# Substitutions in a minibinder against a Rieske domain-containing protein

The target is a Rieske domain-containing protein from Bacteroidota, possibly a single domain of it: MILSKEYNWHWLAKSKEEIDFGKYDIIQIGIAEKIICLAKFKDGLYAYQALCPHAGAKMVMGYIDAQGNAVCPLHRFKFALKNGYNVTGEGYNMKIYPIQINDEGVFVGFRG

The starting minibinder is: MKTLRARLTPDGLFELRYPGPGRPGEETEISIARRGVPEEARAEAGEIRVPVPDDATNAEIFAAFRAAVDEYERRLQ

Folding the sequences together gives this model.
Amino acid sequence: MILSKEYNWHWLAKSKEEIDFGKYDIIQIGIAEKIICLAKFKDGLYAYQALCPHAGAKMVMGYIDAQGNAVCPLHRFKFALKNGYNVTGEGYNMKIYPIQINDEGVFVGFRG
Amino acid sequence: MKTLRARLTPDGLFELRYPGPGRPGEETEISIARRGVPEEARAEAGEIRVPVPDDATNAEIFAAFRAAVDEYERRLQ
Repeated sequence: MILSKEYNWHWLAKSKEEIDFGKYDIIQIGIAEKIICLAKFKDGLYAYQALCPHAGAKMVMGYIDAQGNAVCPLHRFKFALKNGYNVTGEGYNMKIYPIQINDEGVFVGFRG
Repeated sequence: MKTLRARLTPDGLFELRYPGPGRPGEETEISIARRGVPEEARAEAGEIRVPVPDDATNAEIFAAFRAAVDEYERRLQ
């Protein structure tokens, strides 16, 4: 499979199953000189900015709700994992990084 | 077998650094939040030992890290 050329792709793991969080829904990971969050929700894997866009709280200290939103630990602003939109309406959007999974592994994309 | 060390950070994380899948000489950092400890009780900085095979894969490192954290948190109960 061919990865999209609009991103610089970085390998995370051989497969989605290698990223086993156990009982934790969110990890923070440093890769390619960025610090990001990885979260699982149902069957999906999602990547997003490590710091809340409102006040810079660490999103890894928050949680994923039953609707698939990342919830900031400080002010409980909610951001949809699918697109980063602020579902609680405060006007701050969360940056989402694309995940691609193919025969060669699991990749996260950063714009050049 | 070798032993990686995960840090307990003052801001409430377990943090592990290890040679990852990136370029040679680069370390990968992974962190998870400390659970079940009140914020005011997070004073102690320290380390958790994470024994892994010398040729551990990323999956083995993740599993060992998770197991070490689970064991640490269980002992706090």

All structures and outcomes here are computed rather than measured, with binding judged by how a structure prediction model scores each interface.

## The second helix and the target's D20–Y24 loop

The first variant combines L13R and R66E. Binder L13 rests on target V60 and M61, while binder R66 forms a salt bridge with target D20 and lies against G22. Predicted affinity decreases relative to the starting design, which is kept. The model cannot place the variant with confidence. Plausibly, arginine suits the hydrophobic patch poorly, or glutamate is repelled by target D20.

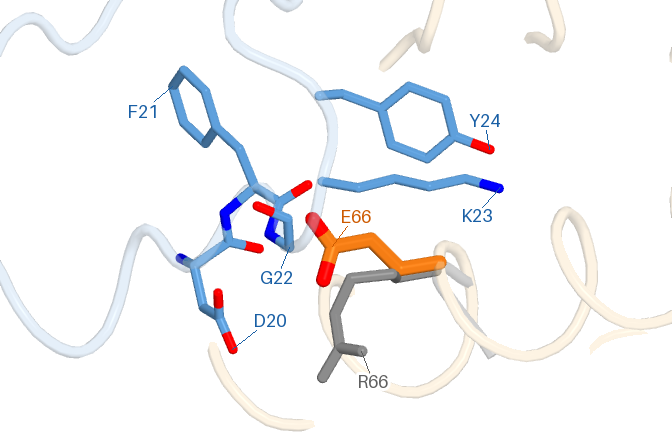
R66E, overlaid on the earlier pose near target D20, G22 and K23, with the old side chain gray, the new one orange and target residues blue. These views use one predicted model apiece and draw its polar contacts as dashes; the text follows the consensus of the predictions, so the two can differ.

R66A and D70A remove two charges from the binder's second helix. R66 pairs with target D20, and D70 pairs with target K23 and hydrogen-bonds to Y24. This variant is far superior by the score and becomes the best design so far. Binder A66 touches target D20, and A70 has no steady partner. The pose shifts, and the backbone hydrogen bond to target G30 passes from binder E29 to S31. Small side chains may let the helix settle more comfortably, outweighing the lost salt bridges.

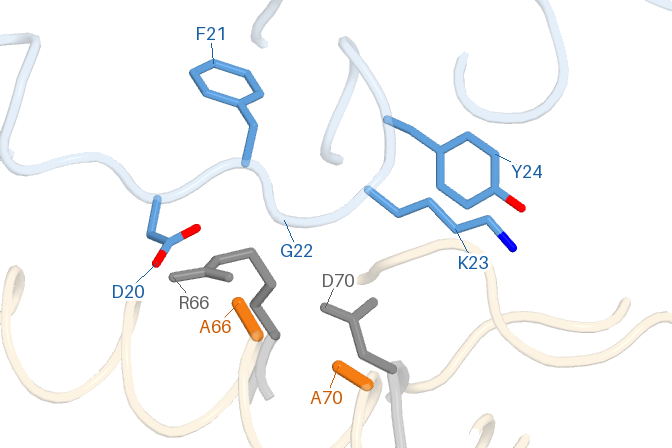
R66A and D70A beside target D20, K23 and Y24.

## The paired strands and their surroundings

Next come A33Y and F62E. Binder A33 touches target Q28 and shares a backbone hydrogen bond with it, while binder F62 sits on target I19, I27 and I29. The pair is expected to hurt badly and is dropped. No reliable pose emerges. Burying a charge among isoleucines is probably costly, and tyrosine may crowd the paired strands.

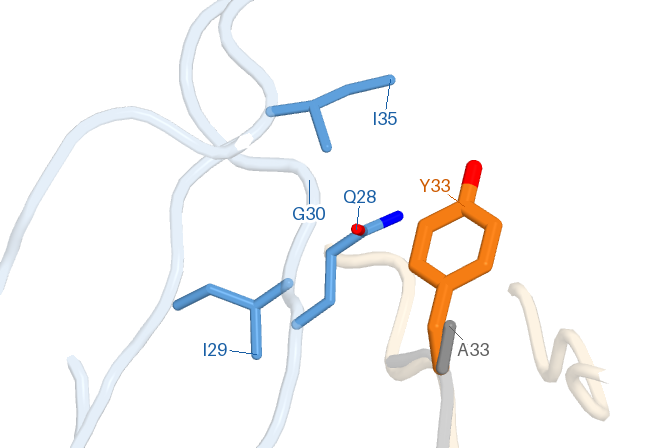
A33Y near target Q28, I29 and G30.

A33T changes the same neighbor of target Q28, this time with R35L. Binder R35 lies against target Y24 and M61 and hydrogen-bonds to the backbone of G62. Predicted affinity is essentially unchanged, so neither is adopted. Binder T33 keeps the alanine's contacts, and L35 keeps the packing without the hydrogen bond. Nonpolar contact may be much of what position 35 supplies.

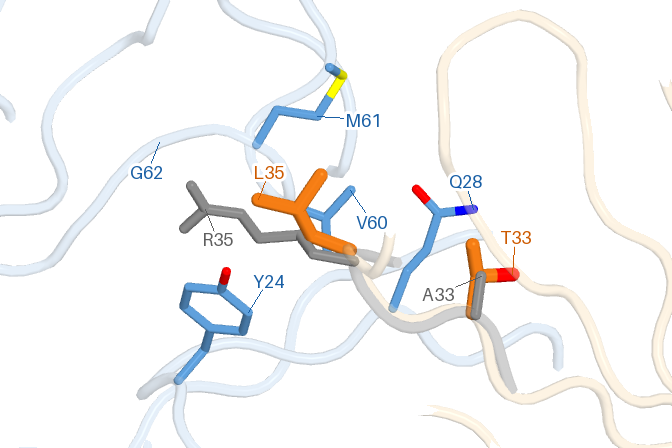
R35L and A33T with target Y24, Q28, M61 and G62.

A33P and F62R again alter the binder's link to target Q28 and its ring on the target's isoleucines. By the model, this variant is far less likely to bind, and it is set aside. The pose shifts, binder P33 moves onto target V60 and M61, and R62 trades the isoleucines for a hydrogen bond to the backbone of target L12. Proline lacks the amide hydrogen used in strand pairing, and arginine is a poor match for a greasy surface, so either could be responsible.

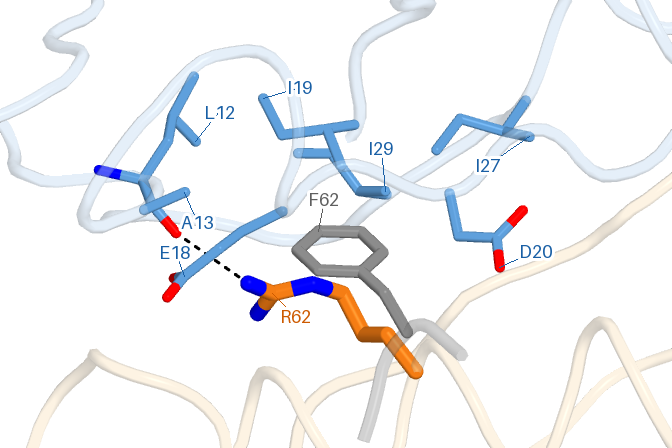
F62R among target L12, I19, I27 and I29.

L13Y is paired with E29Q. Binder L13 contacts target V60 and M61, whereas binder E29 only grazes target G30 and I31. The result is far inferior by the score and is discarded. The model finds no convincing arrangement, leaving no contacts to explain the loss. One possibility is that a rigid ring does not fit where leucine did.

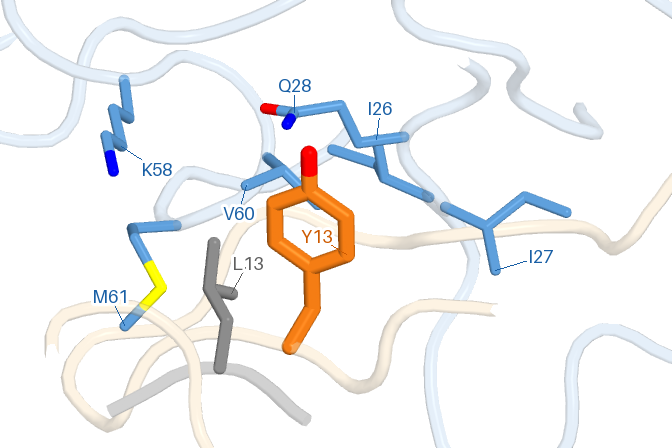
L13Y, overlaid on the earlier pose near target K58, V60 and M61.

## The margins of the helix and strand

A59Q and E73R both lie in the binder's second helix, where A59 touches target E18 and E73 just reaches target K23. Predicted affinity falls, and the best design so far stands. Binder Q59 still meets target E18, but R73 brings a positive charge close to target K23. That repulsion is a likely contributor.

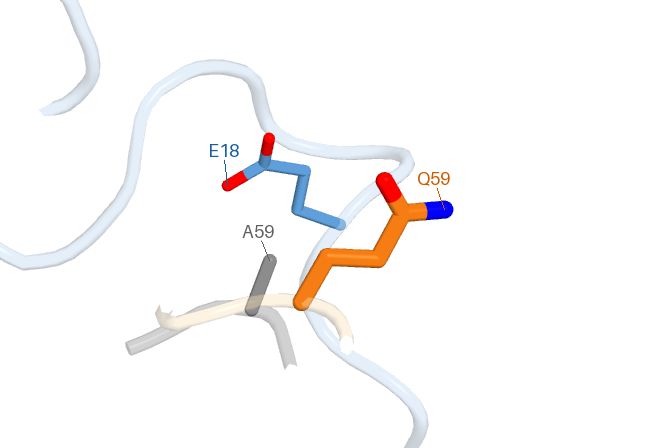
A59Q next to target E18.

S31T comes with E73A. Binder S31 hydrogen-bonds to the backbone of target G30 through both its main chain and its hydroxyl, and binder E73 brushes target K23. The variant is about equal by the score and is not retained. Binder T31 keeps only the main-chain bond, and A73 has no lasting contact. Neither lost interaction seems essential in this pose.

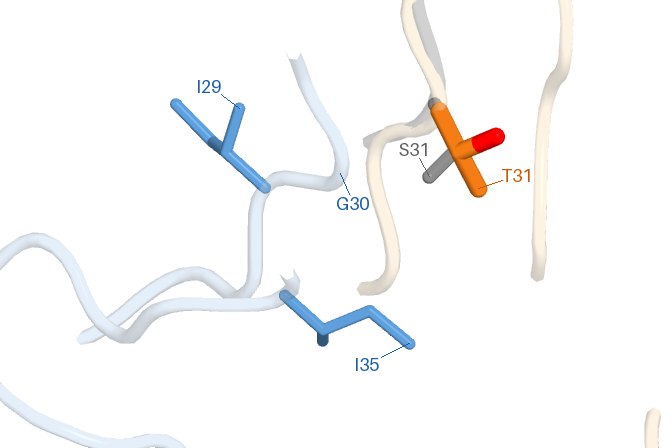
S31T beside target I29 and G30.

A33V and R35M replace the binder residues that meet target Q28 and target Y24, M61 and G62, respectively. Together they are expected to hurt, and both are left behind. Binder V33 moves to target V60 and M61, with a backbone hydrogen bond to Y24, while M35 lies on target K23 and Y24. The strands slide back toward their starting alignment, which may suit these side chains less well.

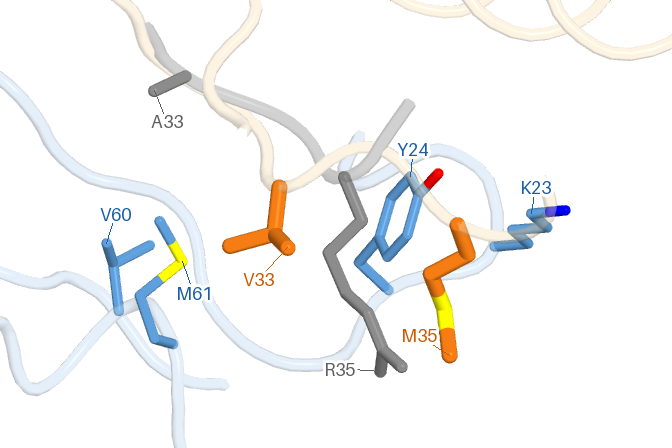
A33V and R35M near target K23, Y24, V60 and M61, with the old binder overlaid on the new pose.

Another variant joins I30F with A59K. Binder I30 skims target G30, and binder A59 rests against target E18. Predicted affinity drops sharply, so the pair is rejected. The binder's placement becomes uncertain, and the cause is unclear. Lysine might be expected to pair with target E18, but either larger side chain could be short of room.

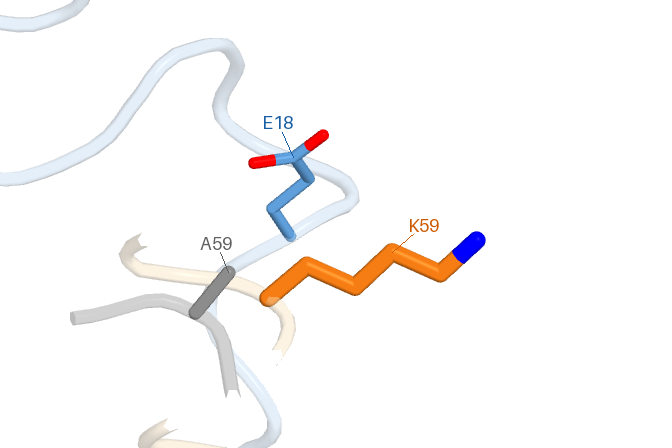
A59K, overlaid on the earlier pose beside target E18.

## The hydrophobic patch and the neighboring strand

R34M and F62W follow. Binder R34 hydrogen-bonds to the backbone of target D20 and F21 and touches I27, while binder F62 covers target I19, I27 and I29. This variant is more likely to bind, by the model, and both substitutions are carried forward. Binder M34 lies against target G22 and I27. W62 keeps the isoleucines and also reaches target L12 and L38. Fuller hydrophobic packing probably outweighs the lost hydrogen bonds, although methionine may share the credit with tryptophan.

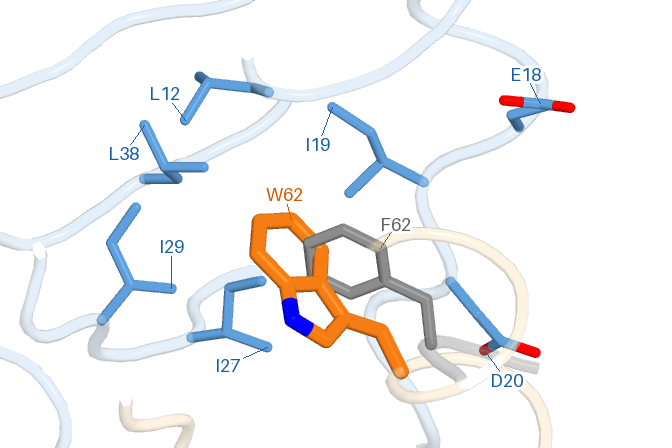
F62W among target L12, I19, I27, I29 and L38.

S31V and A59P change the serine bonded to target G30 and the alanine against target E18. They are expected to hurt greatly and are not kept. Binder V31 preserves the main-chain bond and P59 still touches target E18, so the contacts explain little. Valine lacks the hydroxyl, but that hydrogen bond also vanished in the neutral S31T variant. Strain from proline in the helix is a plausible alternative.

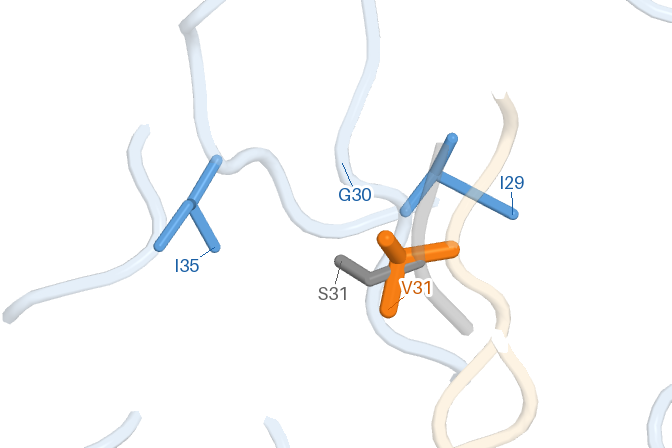
S31V beside target I29 and G30.

A33T returns with R35F. Binder A33 pairs with the backbone of target Q28, and R35 contacts target Y24 and M61 while hydrogen-bonding to the backbone of M61 and G62. The variant is inferior by the score and goes no further. Binder T33 maintains the pairing, but F35 retains only target M61. Because the earlier A33T and R35L variant kept target Y24 and was neutral, losing that packing is a reasonable suspect.

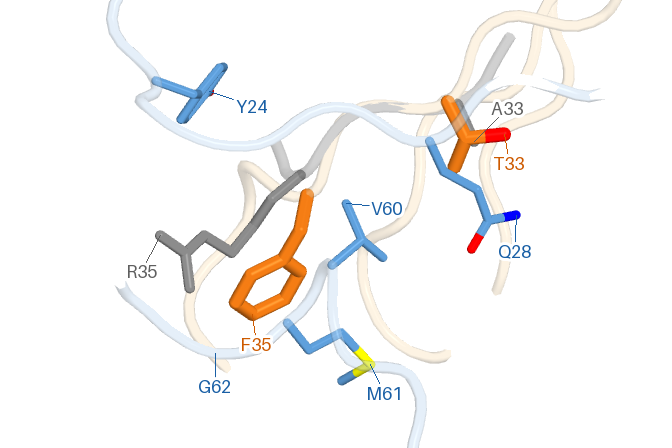
R35F and A33T with target Y24, Q28, M61 and G62.

## The binder's loops and the rim of the interface

D11P is combined with T28I. Binder D11 forms a salt bridge with target K58, and binder T28 has no consistent partner. Predicted affinity increases, making this the best design so far. Binder P11 and I28 only brush target M61 and G30, respectively, while binder E73 gains a salt bridge with target K23 and packing on Y24. The benefit may be indirect, since proline can stiffen a loop and isoleucine favors a strand.

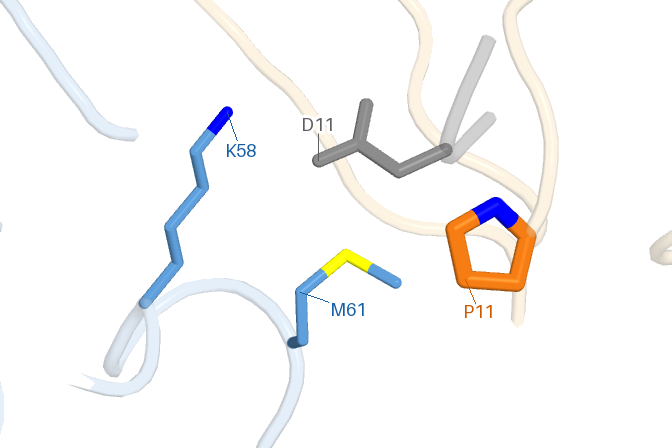
D11P near target K58 and M61.

G20R and V69L alter a binder glycine with no stable target contact and a valine lying on target Y24. The pair is expected to help, and both substitutions are adopted. Binder R20 lightly touches target W11, and L69 stays on target Y24. The longer leucine may cover the ring better, but the contacts change too little to settle the reason.

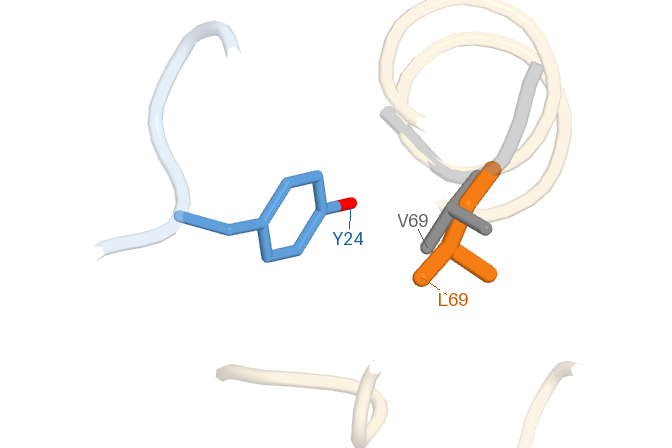
V69L against target Y24.

R20Y and E29D replace the arginine grazing target W11 and the glutamate whose backbone pairs with target G30. By the model, the variant is much less likely to bind, and it is abandoned. Binder Y20 has no steady contact, while D29 keeps the backbone bond. Farther away, binder W62 and A66 lose target F21, and E73 loses its packing on target Y24. Aspartate is a poor strand former and may unsettle the fit.

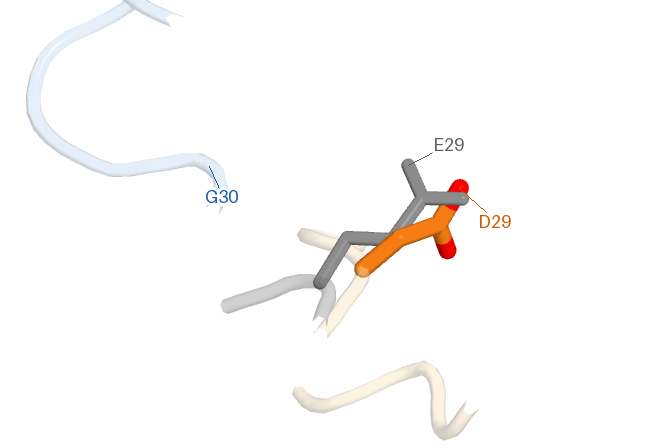
E29D beside target G30.

I28W and E29Y put aromatic rings on the binder's strand, where I28 skims target I29 and G30 and E29 pairs with target G30. Predicted affinity decreases steeply, and the best design so far remains. Binder W28 reaches target I31, and Y29 keeps the backbone bond while adding target Q28 and I35. However, the pose shifts, separating binder R35, A59 and W62 from target Y24, E18 and F21, respectively. The new contacts appear to come at the expense of established ones.

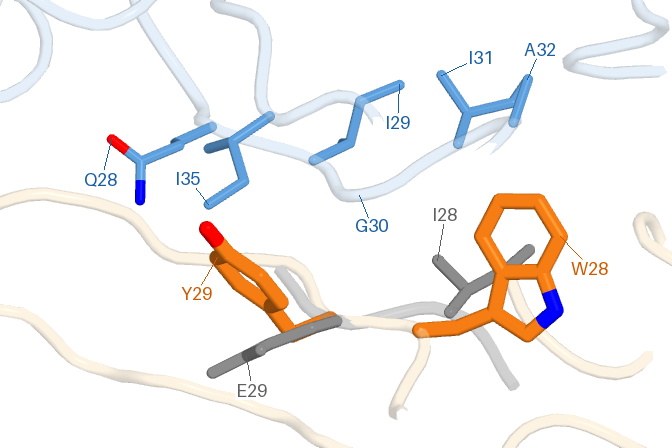
E29Y and I28W along target Q28, G30, I31 and I35.

## What the predictions favor

The overall best design carries D11P, G20R, T28I, R34M, F62W, R66A, V69L and D70A. It is far superior to the start by the score, and its interface is confidently predicted.

Its sequence is: MKTLRARLTPPGLFELRYPRPGRPGEEIEISIAMRGVPEEARAEAGEIRVPVPDDATNAEIWAAFAAALAEYERRLQ

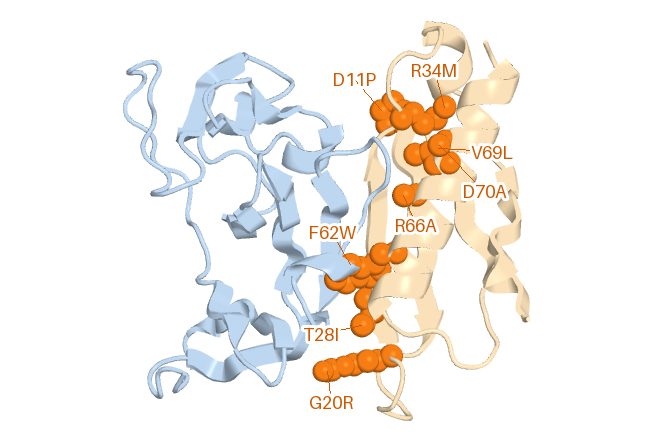
The final complex, with the target pale blue, the binder pale orange and side chains that differ from the start shown as orange spheres.

The predictions favor a large aromatic side chain at binder position 62, where tryptophan covers target L12, I19, F21, I27, I29 and L38. Beside it, the backbone of binder E29 and S31 pairs with target G30 and Q28, while binder I30 and I32 supply hydrophobic packing. Binder L13 and a small residue at 33 meet target M61.

Along the target's D20–Y24 loop, the model prefers alanines at binder 66 and 70 to the original charged pair. Target Y24 is best surrounded by side chains that can pack on it, including binder I32, R35 and L69. Binder E73 complements target K23, although alanine was tolerated there in an earlier pose.

Because the substitutions came in pairs, the cautions are inferences. The predictions disfavor charge at binder 62, like charges facing target D20 or K23, arginine or tyrosine at 13, proline at 33 or 59, replacing A59 with longer side chains, and bulky rings along the pairing strand.